# Tuning an antibody Fv against a PemK/MazF family toxin

The target is a type II toxin-antitoxin system PemK/MazF family toxin from a candidate division KSB1 bacterium.

Target sequence: MRRGEIVLAVLPFTDLSEQKHRPALIVSSDSRIGDDVLVAFVTSYHGQVVFSTEVLLLDSDADFSQTRLKRSSVIKADKLFTIHKDLILGKIGTLSQHLMQQVDQCLRLALEL

Starting Fv: VH: QVQLVQSGAEVKKPGSSVKVSCKASGGTFSKFAISWVRQAPGQGLEWMGWILIYFELVNYAQKFQGRVIITADESSNTAYMELNSLKSEDTAVYYCAKLLSDLDENYDLPLTFAMEIWGQGTMVTVSS VL: DIVLTQTPLSLPVSLGDQASISCRSSQSLQLGNLPDQLHWYLQKPGQSPKLLIYKVSDRASGVPDRFSGSGSGTDFTLKISRVEAEDLGVYFCSQDRLNKPITFGAGTKLELK

The predicted pose of the binder on its target:
Amino acid sequence: MRRGEIVLAVLPFTDLSEQKHRPALIVSSDSRIGDDVLVAFVTSYHGQVVFSTEVLLLDSDADFSQTRLKRSSVIKADKLFTIHKDLILGKIGTLSQHLMQQVDQCLRLALEL
Amino acid sequence: QVQLVQSGAEVKKPGSSVKVSCKASGGTFSKFAISWVRQAPGQGLEWMGWILIYFELVNYAQKFQGRVIITADESSNTAYMELNSLKSEDTAVYYCAKLLSDLDENYDLPLTFAMEIWGQGTMVTVSS
Amino acid sequence: DIVLTQTPLSLPVSLGDQASISCRSSQSLQLGNLPDQLHWYLQKPGQSPKLLIYKVSDRASGVPDRFSGSGSGTDFTLKISRVEAEDLGVYFCSQDRLNKPITFGAGTKLELK
């Protein structure tokens, strides 16, 4: 698992809602040692407000197809989870370097760095 | 109601390949996960792999890694399992099965991989 | 791989008997707070397997309430409160613990004395 990959993973929830496999973006460093990864939520876009800490992925964008997501989506750089690699079902796609640079900016903003 | 109909029985020589089809009717094929399971005569069940069709995500049992190819064609609502380099030990009934859980409206997959709907099975006989 | 050991391998009964089938897992099926993914199938002669119980105790659609499942971790049981002729066949337990290959027990043949 490498930074910039989109995976299908079981994400922990504090609201006791039903757990499911969901798309998530790996944002942890590739130099990280151990069995955990840091992921950001990926949700469907349905016209909601997109905050400055979020990256909008439109299905019309030139580099959308390599994500293998089927709908316009939002990467939530302020919704981060550390998860064990065993919670990952598999890789489904990859963000372009261009989109990852946008994610990097949103991560810095979300963490005030 | 979802139904799975498999291709007919096949007799194969050692070293050849077989490709079994599994055609779905009902439901939304792109949201299915399809598992492949085989059963040698008089033996138990052996999982071979599954495909999550929408994402084209495939997972193979280690025993079959490198010999099995699982695919799907959304235009024909058909999943396929191809087993290469056949040996006499590959003589079995091959089943496809749809997992209980489909992708939901948000394209999330519930946790349970129980096999709810089974095809009728395809007998593959490998003999010289 | 997680090995499932079923006992007994053959269970002779009279119609109307209570029947009990054990499935023991070589590893715990618990992963964090996720539900145990232990399932039961019935295969009648000349037929495909049929799902009876999933997630330890949930009955599949159309399965009579004389079938019940219980257990956790490594030890699981399927009970039939009153065996009917249509219940005869081979029972398999199966597990789908996340990031482990799906495996089946060897089967328990429920047959008339």

Numbering is sequential along each chain. Antibody residues carry HC (heavy chain) or LC (light chain), and unprefixed residues are the target's.

The site combines a hydrophobic patch (L8, V10, L87, L89, I92) with two basic stretches, K20–R22 and R68–R71. Initially, CDR-H2 spans the patch, R68 and K70, CDR-H3 follows K20–R22, and CDR-L3 meets D86 and L87. Every structure and effect here is predicted, with no measured binding behind it.

## Variant 1

With HC E105→W, HC Y107→D, HC D108→Y and HC L109→T, predicted binding strength is far lower than for the baseline, our starting Fv. HC W105 gains packing around P23 and L69, but HC Y108 cannot keep the R22 salt bridge, and HC T109 loses the backbone hydrogen bonds to H21. Extra aromatic surface apparently cannot replace those anchors.

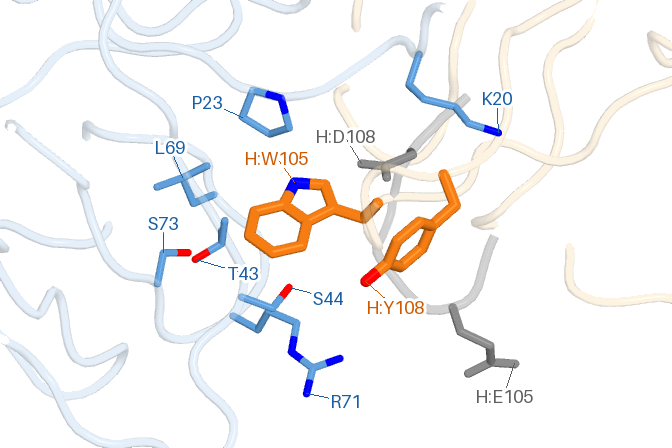
HC D108→Y and HC E105→W near K20, P23 and R71, with old side chains gray, new ones orange and target residues blue. Each close-up shows one of several predicted models, with close polar atoms joined by dashes; the text goes by what most predictions agree on, which may be fewer bonds.

## Variant 2

Given HC Y107→M, HC L109→N, HC L111→Y and LC L31→M, modelled binding drops. HC M107 leaves R71, HC N109 releases H21, and HC Y111 keeps V10 and H21 but loses Q19 and K20. That loosening of CDR-H3 probably outweighs LC M31 reaching D86.

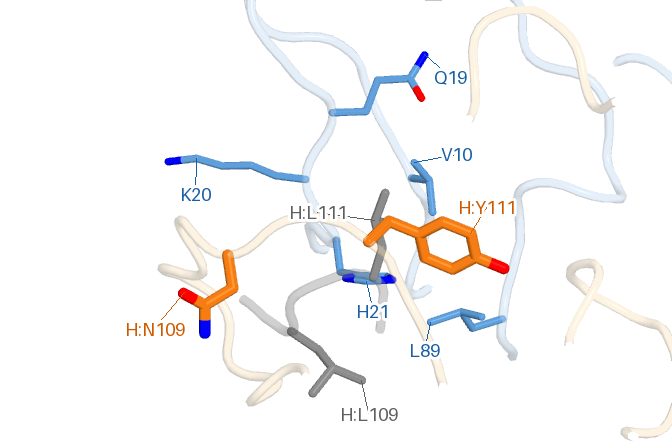
HC L111→Y and HC L109→N beside V10 and Q19–H21.

## Variant 3

Here we evaluate HC L57→M, HC Y107→K, HC L109→H and LC L98→F, and the result is a much looser predicted binder. HC M57 preserves its contacts and LC F98 spreads across V10 and D86–L89. However, backbone pairing with H21 disappears again, and HC K107 abandons R71 for H21, plausibly putting unwelcome positive charge near K20 and R22.

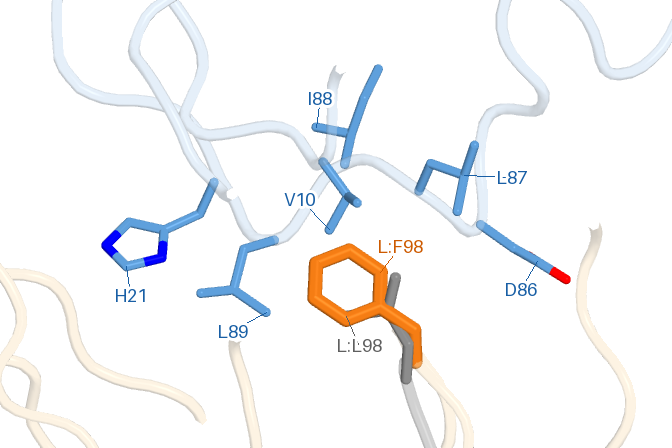
LC L98→F with V10, H21 and D86–L89.

## Variant 4

For HC E56→Q, HC L57→M, HC L111→H and LC N99→F, the model gives impaired binding. Neutral HC Q56 forfeits the R68 salt bridge, and HC H111 holds only H21, where leucine also covered V10, Q19 and K20. LC F99 trades hydrogen bonds to the target backbone for packing. Any of these could contribute.

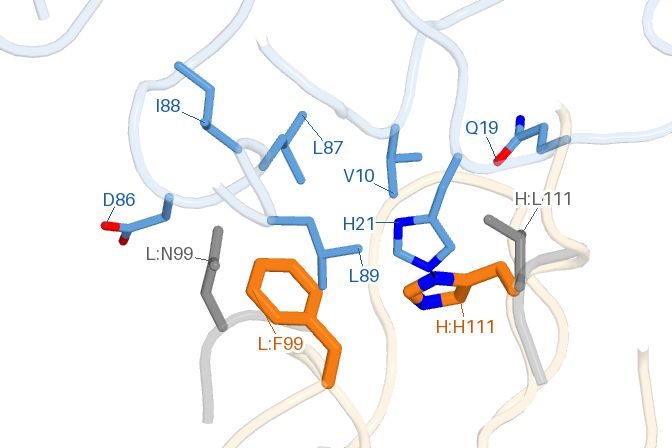
LC N99→F and HC L111→H around H21 and D86–L89.

## Variant 5

With HC N106→D, HC D108→E, HC P110→T and LC L98→P, computed binding strength seems level with the baseline. HC D106 gains a hydrogen bond to H46, and the longer HC E108 bridges both K20 and R22. LC P98 gives up H21 and L87, so gains and losses may cancel. Nothing carries forward.

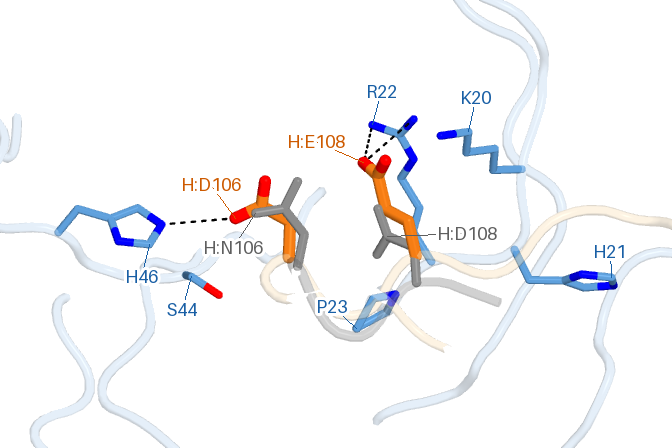
HC D108→E and HC N106→D near K20, R22 and H46.

## Variant 6

Given HC L57→Y, HC Y107→F, LC N33→D and LC L98→R, predicted binding drops sharply. HC Y57 adds contacts and HC F107 still rests against R71, but LC R98 loses L87 and CDR-L1 slips off Q19. A charge beside the hydrophobic patch may be costly, though the contacts don't fully explain so large a fall.

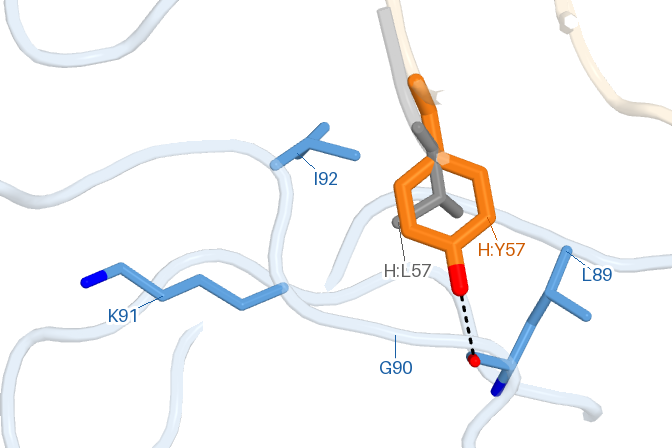
HC L57→Y alongside L89–I92.

## Variant 7

Next come HC E56→D, HC E105→Y, HC P110→N and LC N99→V, yielding a binder modelled as about as tight as the baseline. The shorter HC D56 still bridges to R68, and HC Y105 lies against R71, perhaps offsetting hydrogen bonds lost at HC N110 and LC V99. The starting Fv remains the baseline.

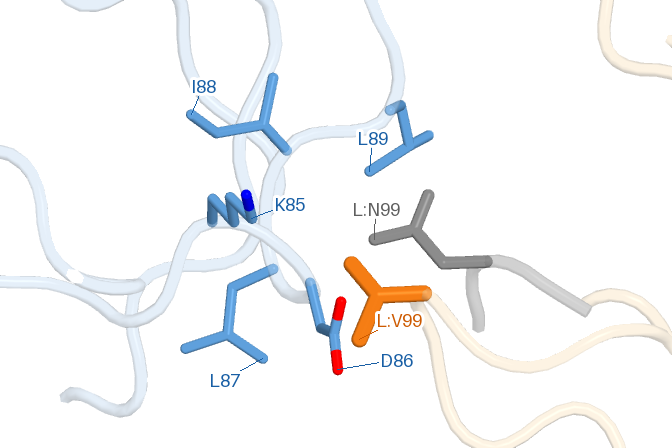
LC N99→V beside K85–L89.

## Variant 8

For HC Y54→F, HC E56→D, HC P110→T and LC L31→Y, the model reports improved binding. HC T110 exchanges proline's backbone bond to H21 for a hydrogen bond to E18, and the larger LC Y31 settles onto L87, which leucine only grazed. HC F54 holds K70 without a hydroxyl, while HC D56 loses the R68 salt bridge.

The pose also shifts, pairing framework HC E74 with K70, so no single change earns the credit. All four enter the new baseline.

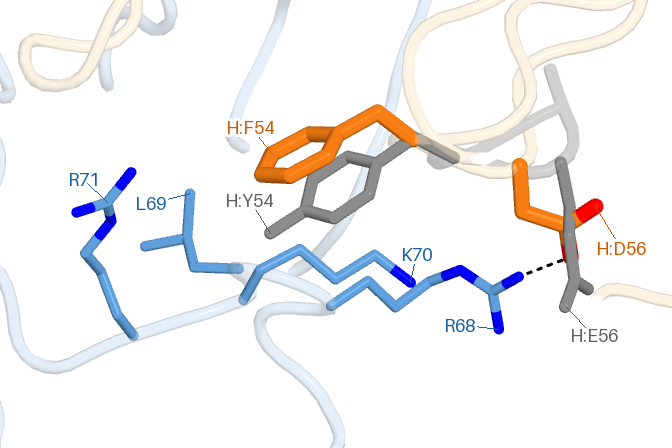
HC Y54→F and HC E56→D with R68–R71.

## Variant 9

With HC E105→D, HC D108→E, LC L98→P and LC N99→G, expected binding strength is lower than for the new baseline. HC E108 again bridges K20 and R22, but CDR-L3 loses its packing against V10 and L87 and its hydrogen bond to D86. Stripping that loop is the likelier problem.

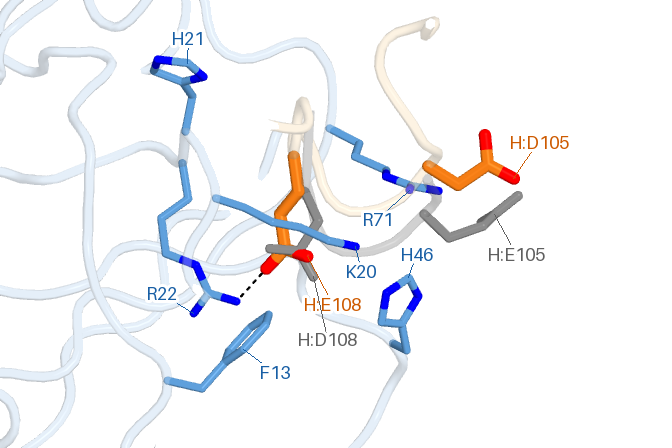
HC D108→E and HC E105→D near K20, R22 and R71.

## Variant 10

Given HC D108→R, HC L109→D, LC L34→V and LC L98→F, computed binding plunges. The Fv cannot be placed reliably, so its new contacts are unknown. Repulsion is a reasonable guess, since arginine replaces the acid that paired with R22.

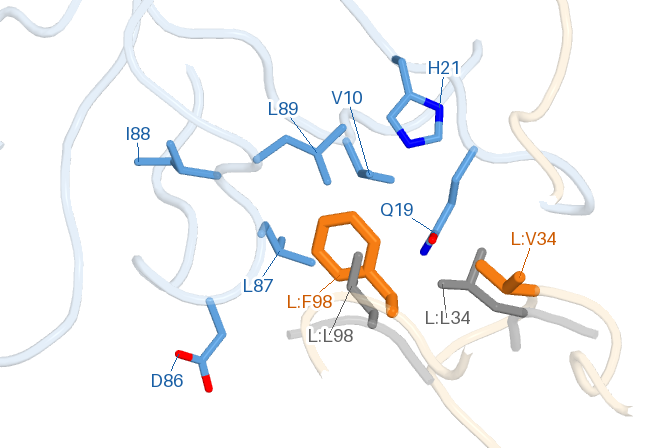
LC L98→F and LC L34→V with V10, Q19 and L87.

## Variant 11

This time it is HC V58→L, LC Y31→I, LC N99→P and LC K100→P, giving a looser predicted binder. LC I31 only brushes L87, and LC P99 touches D86 without asparagine's hydrogen bond. The other two positions make no lasting target contact, though they could affect loop shape.

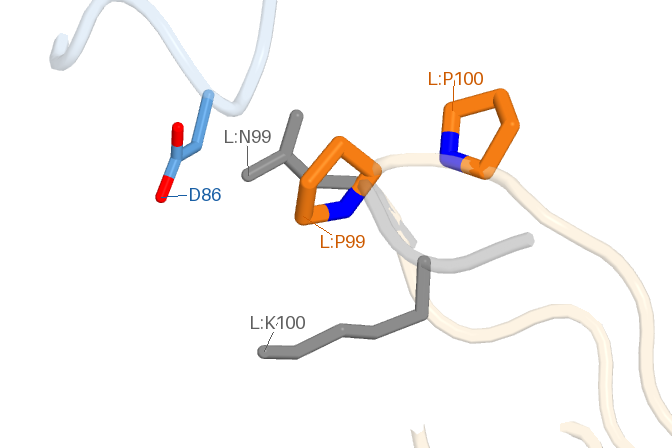
LC N99→P and LC K100→P with D86.

## Variant 12

For HC T28→I, HC K31→N, HC L100→I and HC E105→D, the model returns improved binding. Where HC E105 made a backbone hydrogen bond to S44, the backbone of HC D105 bonds to S44, H46 and R71, and the residue nestles against H46. The shorter side chain may seat the loop better. The other three changes lack steady target contacts but could act indirectly. All four join the baseline.

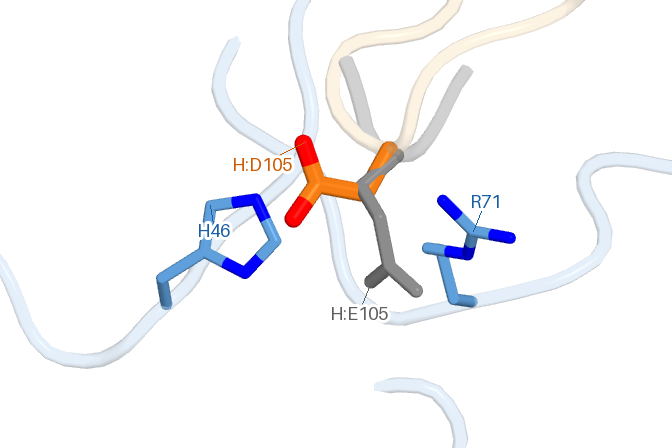
HC E105→D near H46 and R71.

## Variant 13

With HC L52→M, HC D105→R, HC L111→S and LC N99→R, modelled binding strength falls below the baseline. HC M52 reaches L8, HC S111 adds hydrogen bonds, and LC R99 forms a salt bridge with D86. Those gains apparently cannot cover HC R105 losing its bonds to H46 and R71, plus lost CDR-H2 packing against L89 and I92.

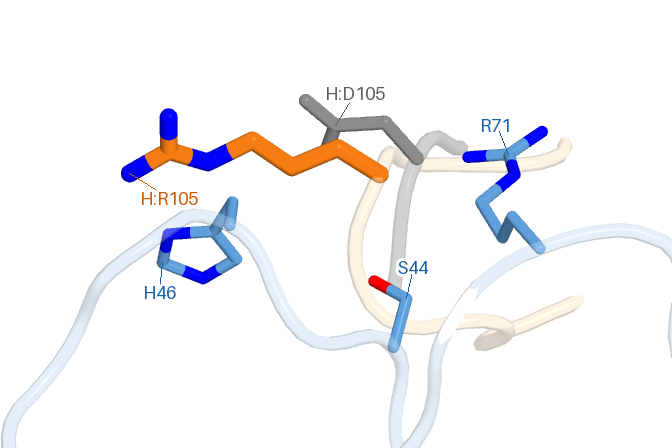
HC D105→R with S44, H46 and R71.

## Variant 14

Given HC I100→L, LC Y31→L, LC G32→F and LC N99→G, predicted binding drops. LC F32 takes over L87 from the removed tyrosine and adds H84, but LC G99 lets go of D86. CDR-H3 also loses packing against H46 and E18, so relocating the aromatic ring seems insufficient compensation.

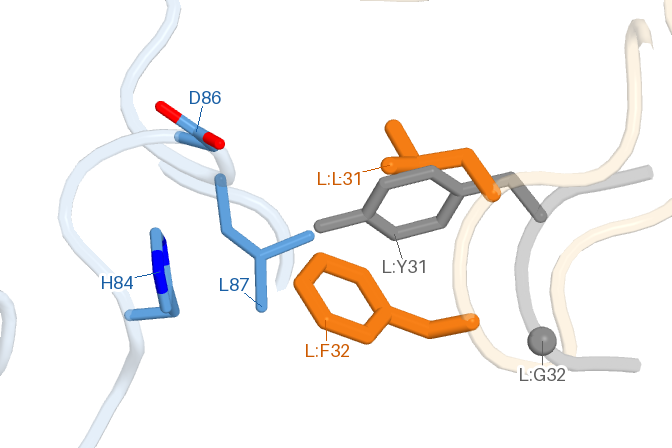
LC Y31→L and LC G32→F near H84, D86 and L87.

## Variant 15

Under evaluation are HC F54→G, HC L109→G, LC L98→I and LC N99→K, and the binder is computed to be looser than the baseline. Both glycines make backbone hydrogen bonds but lose the side-chain packing, against K70 and R71 for HC G54 and H21 for HC G109. That probably costs more than LC I98 gains by touching D86 or LC K99 by forming a salt bridge with it.

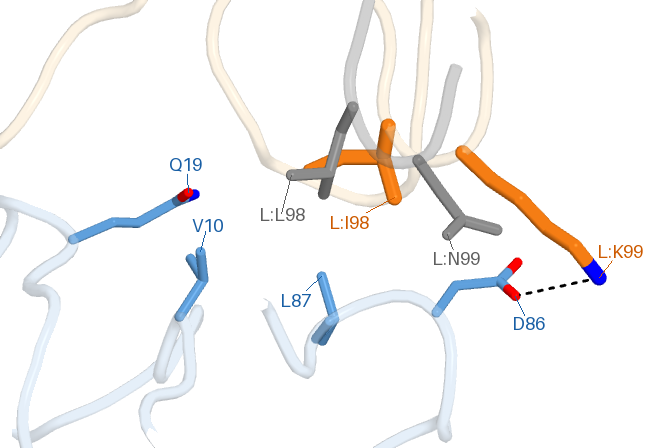
LC L98→I and LC N99→K beside D86 and L87.

## What the predictions favor

The best design is variant 12, which includes the changes from variant 8. It has a confidently modelled interface and is predicted to bind better than the start.

Final Fv: VH: QVQLVQSGAEVKKPGSSVKVSCKASGGIFSNFAISWVRQAPGQGLEWMGWILIFFDLVNYAQKFQGRVIITADESSNTAYMELNSLKSEDTAVYYCAKLISDLDDNYDLTLTFAMEIWGQGTMVTVSS VL: DIVLTQTPLSLPVSLGDQASISCRSSQSLQYGNLPDQLHWYLQKPGQSPKLLIYKVSDRASGVPDRFSGSGSGTDFTLKISRVEAEDLGVYFCSQDRLNKPITFGAGTKLELK

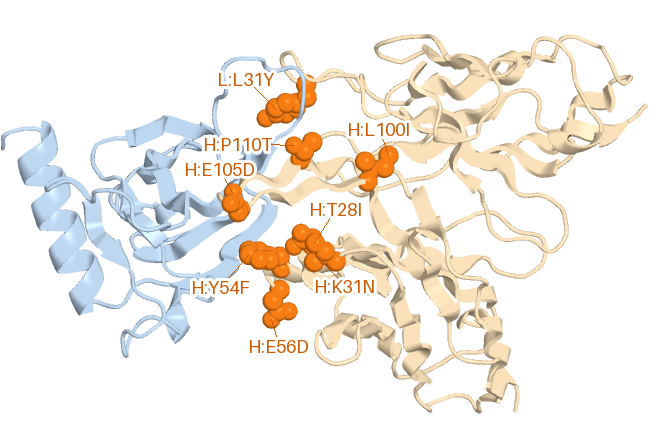
The final complex, with the target pale blue, the binder pale orange and side chains differing from the start as orange spheres.

Because changes came in groups, preferences at single positions are inferences. The predictions favor hydrophobic cover for the patch: HC W50, HC F55 and HC L57 across L8, L89 and I92, with LC Y31 and LC L98 on L87. The basic stretches suit acids, with HC D56 facing R68, HC E74 facing K70 and HC D108 facing R22, plus a ring at HC F54 against K70 and R71.

In CDR-H3, they favor a short HC D105, an aromatic HC Y107 that packs among P23, L69 and R71 and hydrogen-bonds to S73, and HC L109 gripping H21 through both backbone and side chain. Small polar residues suit HC T110 by E18 and LC N99 by D86, although one variant tolerated valine at the latter.

The predictions argue against replacing HC Y107, HC L109 or HC L111, removing the acid at HC D108, or adding positive charge to CDR-H3. Every variant doing so fares worse, even when it gains contacts elsewhere.